Interviewer: The starting design is a nanobody against the chemotaxis protein CheW from Sphingomonas.

Nanobody: DVQLQASGGGSVQAGGSLRLSCVASQNDFRDALMGWYRQVPGSQRERVALINSDWESPAGSVEGRFTISRDNAKNSIYLQMNNLKPEDSAVYYCRAFSRHDYWGQGTQVTVSS

Target: MTALHLIVRIAGQQVALPAGPVDSVIRIDTISPVPCVPSHIAGLVALRSRVLTIVDCLDSLGLGRSLRTGVQCAVAVTIDGHRYGLLVDAVLDVVTIAEAPRPVDLALSPGWARAACGLVEHDGAALLLLDPAALVAGPAAA

With both chains numbered sequentially, how does the binder sit?

Designer: It lies across CheW's strands. Binder Phe97 in CDR3 covers a hydrophobic patch including target Leu4 and Val94, CDR2 meets target Arg27 and Val91, and CDR1 reaches target Val25 and Arg48. The framework engages target Asp93. All structures and outcomes here are computed predictions about the interface, not measurements.

Interviewer: What does R99W do? Binder Arg99 grazes target Val22 and Asp23.

Designer: It ranks far lower, with no reliable pose. Such light contacts don't explain the loss.

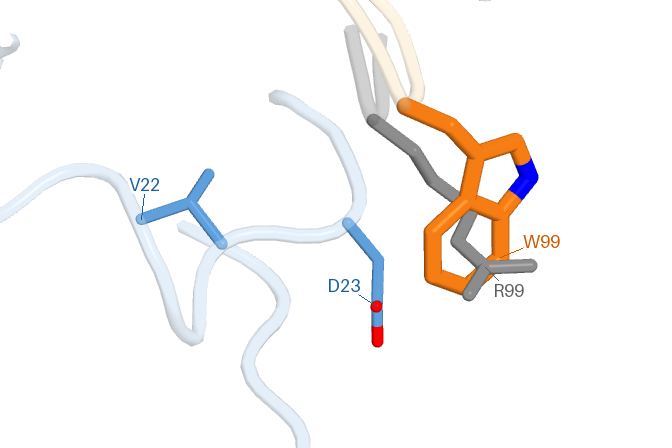
R99W near target Val22 and Asp23, with the old side chain gray, the new one orange and target residues blue. Only one of the repeated predictions is pictured each time, with dashes for its possible hydrogen bonds; some don't hold up in repeat predictions, and the text doesn't count them.

Interviewer: And D31Y/S53Q/D54H? Binder Asp31 forms a salt bridge with target Arg48, while Ser53 skims target Arg27 and Asp54 rests against it.

Designer: This is predicted to impair binding greatly. No convincing pose emerges, perhaps because two negative charges disappear beside target arginines.

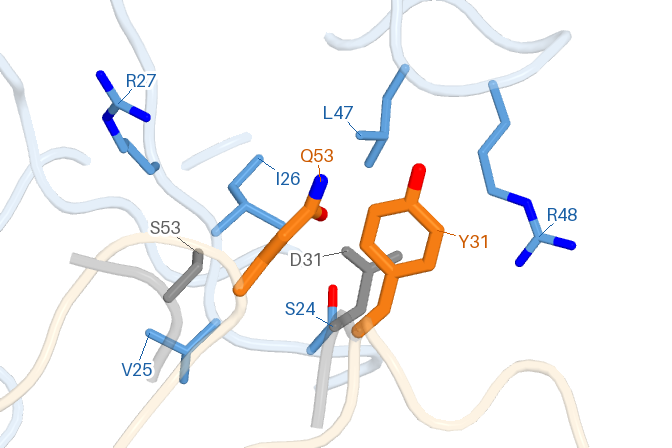
D31Y and S53Q near target Arg27 and Arg48.

Interviewer: What about S57N, at a CDR2 serine with no lasting contact?

Designer: It ranks higher and becomes the parent. Asn57 only brushes target Val91, so the reason is unclear.

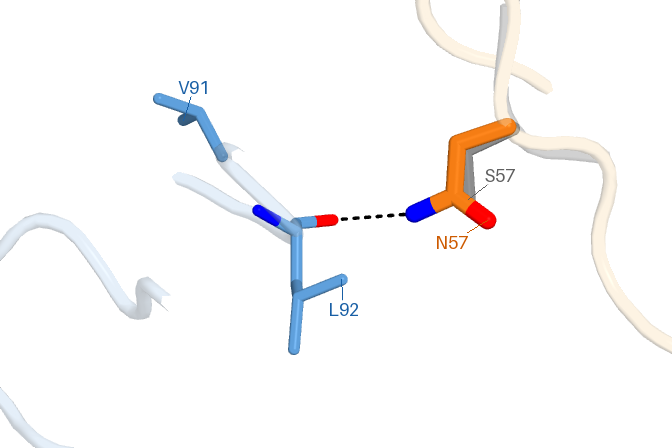
S57N near target Val91 and Leu92.

Interviewer: Next is W55Y/R99N/D101V. Here binder Trp55 touches target Ala90, Arg99 shares a backbone hydrogen bond with target Asp23, and Asp101 meets target Leu4.

Designer: The variant ranks far below the parent and cannot be placed confidently. No single mutation can be blamed.

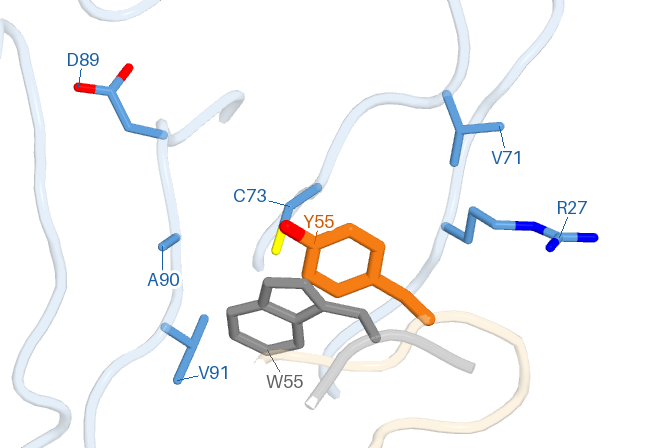
W55Y near target Ala90 and Val91.

Interviewer: And R95P? Binder Arg95 lies against target Val94 and hydrogen-bonds to its backbone.

Designer: Predicted binding is severely impaired, leaving no dependable pose. Proline cannot donate that bond and may distort the base of CDR3.

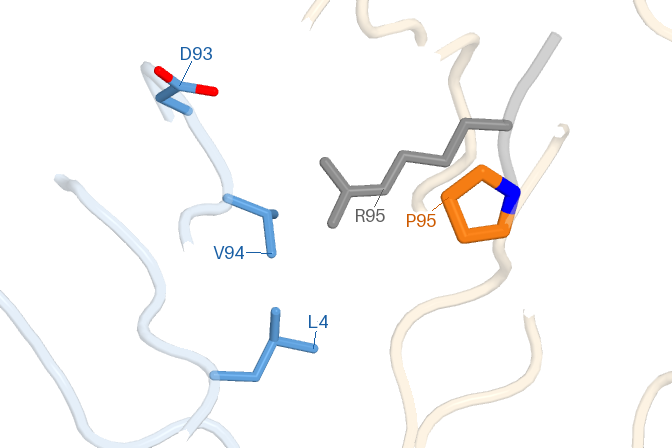
R95P near target Asp93 and Val94.

Interviewer: How does A32I/N52S/P58Y fare? Of these binder residues, only Asn52 has a steady contact, with target Val25.

Designer: It ranks higher, and all three carry forward. The pose shifts: Ser52 hydrogen-bonds to target Val25's backbone and binder Asp54's backbone bonds to target Arg27, although a salt bridge to target Asp93 goes. The smaller serine may let CDR2 approach the strand, but its contribution isn't isolated.

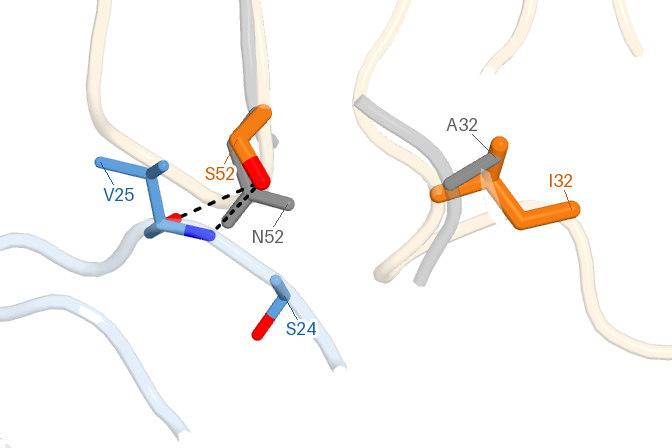
N52S and A32I near target Ser24 and Val25, with the old binder overlaid on the new pose.

Interviewer: What of L33I/D54N? Binder Leu33 leans on target Val25, and Asp54 on target Arg27.

Designer: The pair is predicted to improve binding and is kept. Ile33 touches both target Val25 and Val94, Asn54 adds a hydrogen bond to target Arg27's backbone, and binder Glu56 forms a salt bridge with that arginine. Unlike aspartate, asparagine can donate to a backbone carbonyl, which may help alongside the broader packing.

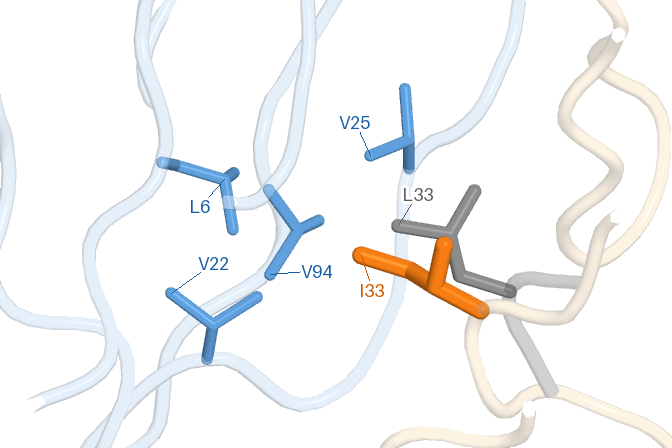
L33I near target Val25 and Val94.

Interviewer: And H100G, where the binder's histidine just reaches target Met1?

Designer: This step ranks higher, giving a new parent. Gly100 grazes target Leu4, and binder Ser53 gains a backbone-to-backbone bond with target Val25. Glycine's flexibility may let the binder settle.

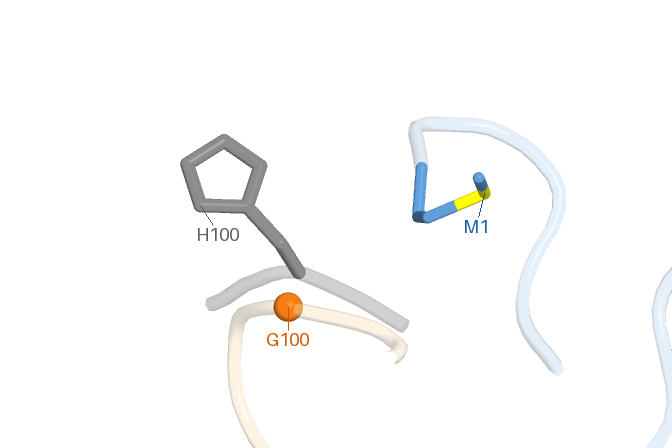
H100G near target Met1.

Interviewer: Take L50F/N57W. Binder Leu50 touches target Asp93, and Asn57 now hydrogen-bonds to target Val91's backbone.

Designer: It ranks much lower, without a trustworthy pose. Two large rings may crowd that strand.

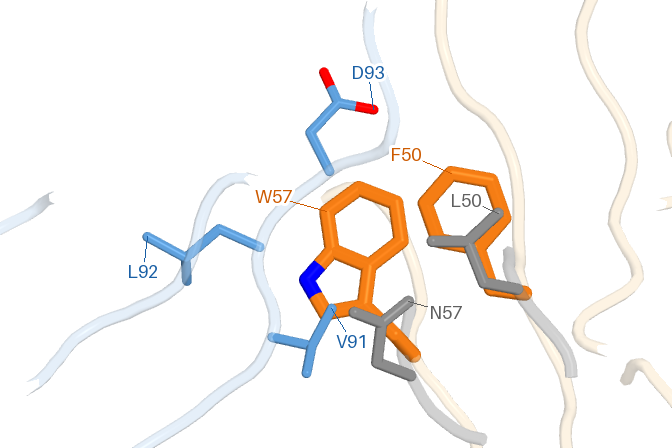
L50F/N57W near target Val91, Leu92 and Asp93.

Interviewer: What happens with S53D, given the serine's backbone bond to target Val25?

Designer: The ranking is essentially unchanged, so the parent stays. Asp53 contacts target Ile26 and forms a salt bridge with target Arg48, but losing the backbone bond may offset this.

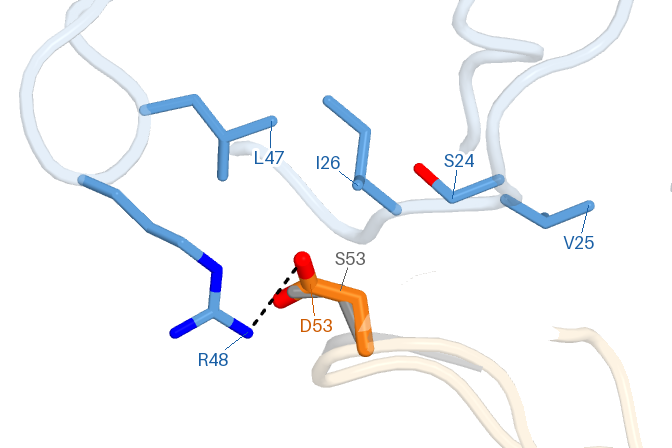
S53D near target Val25, Ile26 and Arg48.

Interviewer: And N57M/R99Y? Binder Asn57 bonds to target Val91, while Arg99 now lacks a steady partner.

Designer: They are predicted to impair binding sharply. Met57 skims target Val91 and Leu92, and Tyr99 target Met1. Methionine cannot replace the amide's hydrogen bond, a plausible part of the cost.

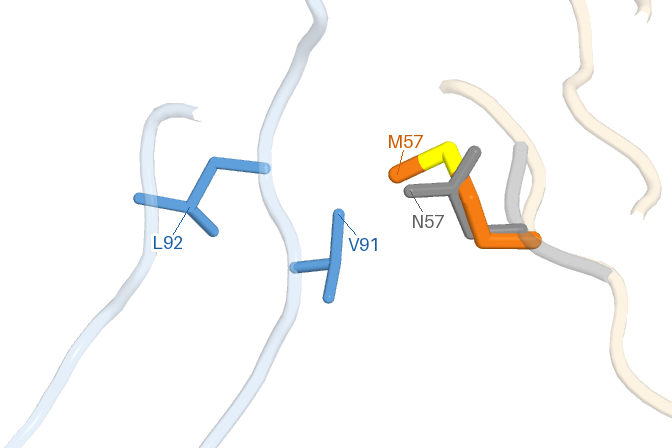
N57M near target Val91 and Leu92.

Interviewer: How about D31F, at the aspartate paired with target Arg48?

Designer: That ranks lower. Phe31 finds no stable contact, so the salt bridge seems to be surrendered for little return.

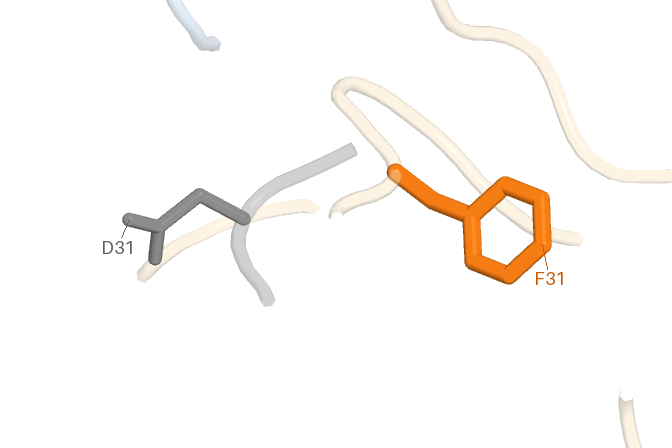
D31F, with the old binder overlaid on the new pose and no target residue close enough to draw.

Interviewer: Then D31G/S52N/N54K? These binder positions hold target Arg48, Val25 and Arg27, respectively.

Designer: The combination ranks far lower, and its placement is uncertain. Disturbing several polar contacts together is the likely cause.

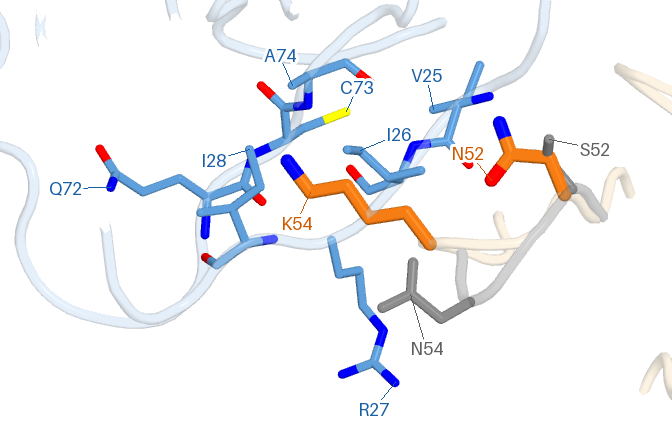
N54K and S52N near target Val25 and Arg27, with the variant overlaid on the earlier pose.

Interviewer: What does N54Q do? Binder Asn54 lies against target Arg27, hydrogen-bonding through both backbone and side chain.

Designer: Predicted binding is heavily impaired. Gln54 scarcely reaches that arginine. The amide is retained, so its extra length probably spoils the geometry.

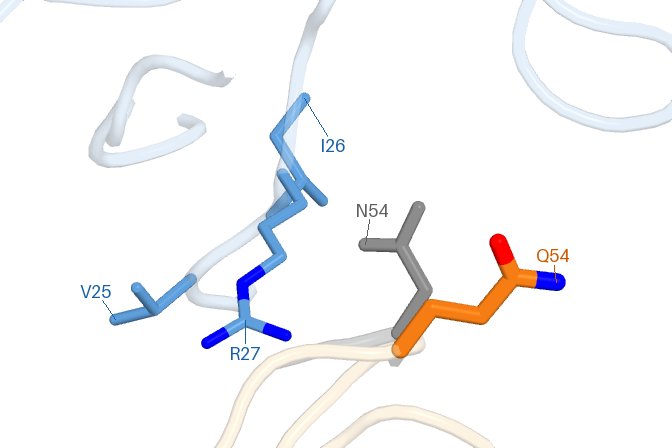
N54Q near target Ile26 and Arg27.

Interviewer: And N54K alone, replacing that same partner of target Arg27?

Designer: It also ranks far lower. Lys54 touches target Val71 instead. A long, positive side chain seems ill suited beside arginine.

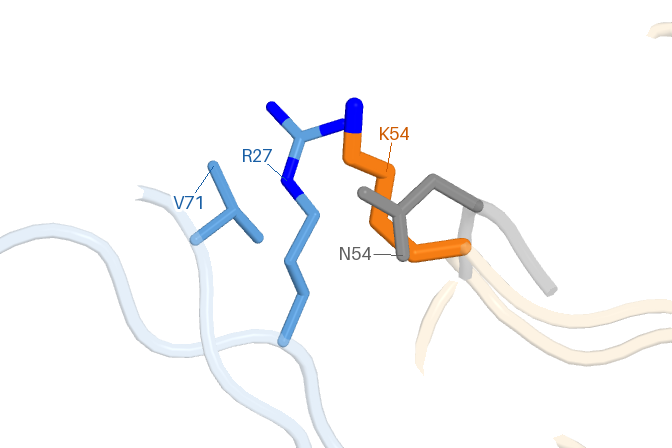
N54K near target Arg27 and Val71, with the old binder overlaid on the new pose.

Interviewer: What about S52V, where serine hydrogen-bonds to target Val25's backbone?

Designer: This ranks far below the parent. Val52 contacts target Val25 and Val91, but the serine's bond disappears, as do bonds from binder Ser53 and Asn54 to the target backbone. A branched side chain without a hydroxyl probably displaces the loop.

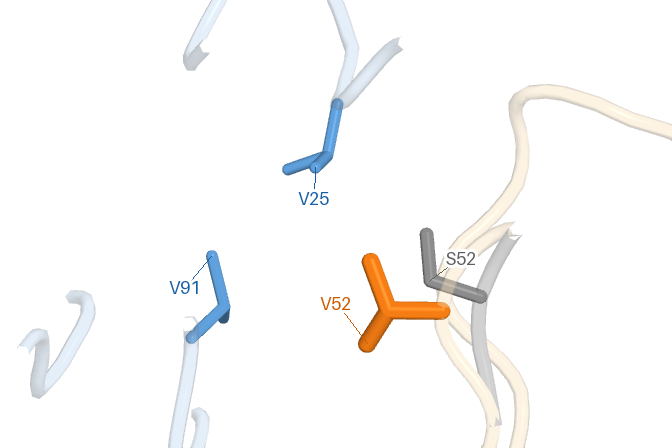
S52V near target Val25 and Val91, with the old binder overlaid on the new pose.

Interviewer: And I32W/S53R? Binder Ile32 brushes target Asp23, and Ser53 pairs with target Val25's backbone.

Designer: The step is predicted to impair binding. Trp32 has no consistent partner, while Arg53 sits against target Arg48, where charge repulsion may contribute.

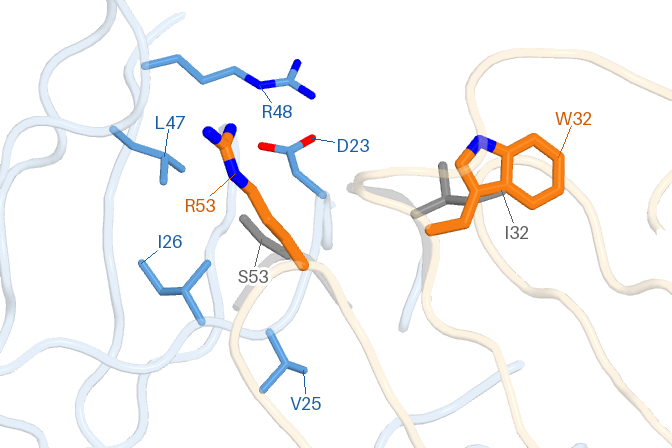
S53R and I32W near target Asp23 and Arg48.

Interviewer: How does S53D/F97V fare? Binder Ser53 has that same backbone bond, and Phe97 now rests on target Leu4.

Designer: It ranks higher, and both mutations stay. Val97 meets target Val94, while Asp53 touches target Ile26 and takes over target Arg48 from binder Asp31. Since S53D alone was neutral, F97V appears to make the difference, at least alongside it, perhaps because valine fits more easily.

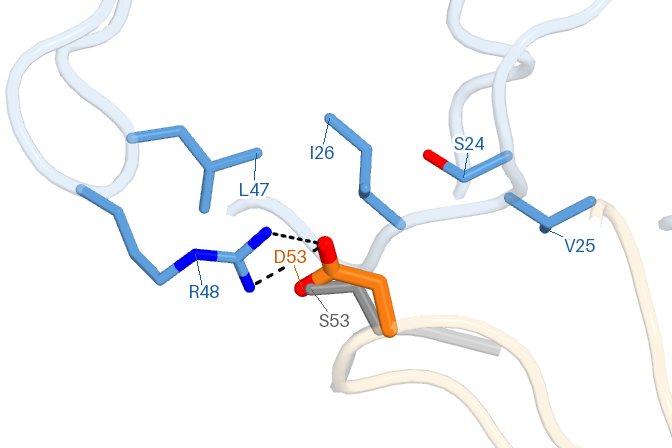
S53D near target Ile26 and Arg48.

Interviewer: Which design is best overall?

Designer: That one, which ranks far above the start and has a confidently predicted interface. It carries A32I/L33I/N52S/S53D/D54N/S57N/P58Y/F97V/H100G.

Sequence: DVQLQASGGGSVQAGGSLRLSCVASQNDFRDIIMGWYRQVPGSQRERVALISDNWENYAGSVEGRFTISRDNAKNSIYLQMNNLKPEDSAVYYCRAVSRGDYWGQGTQVTVSS

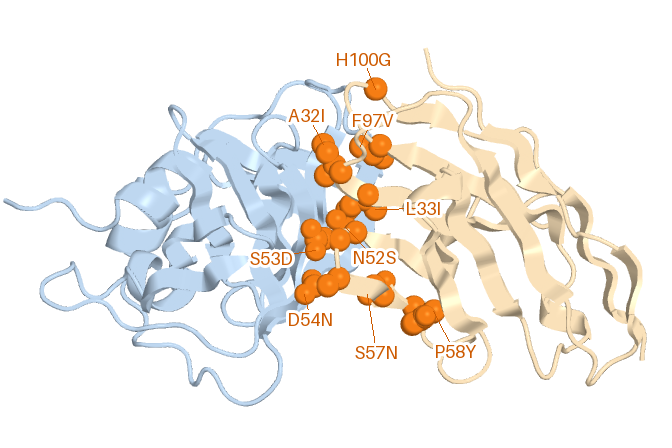
The final complex, with the target pale blue, the binder pale orange and side chains differing from the start as orange spheres.

Interviewer: So what does this target want from a binder?

Designer: The predictions favor hydrogen bonds to its strand backbones: from compact, polar binder Ser52, Asn54 and Asn57 to target Val25, Arg27 and Val91, respectively, and from binder Arg95 to target Val94. Around these, they favor modest hydrophobic side chains at binder positions 33 and 97 against the target's valines, with binder Trp55 spanning target Val25 and Val91. Acidic binder residues complement the arginines, position 53 or 31 for target Arg48 and 56 for target Arg27.

They disfavor longer side chains at binder position 54, valine at 52, proline at 95, tryptophan at 99 and leaving target Arg48 without an acidic partner. Bulk at 57 and positive charge at 53 also look unfavorable, though that evidence comes only from combined mutations.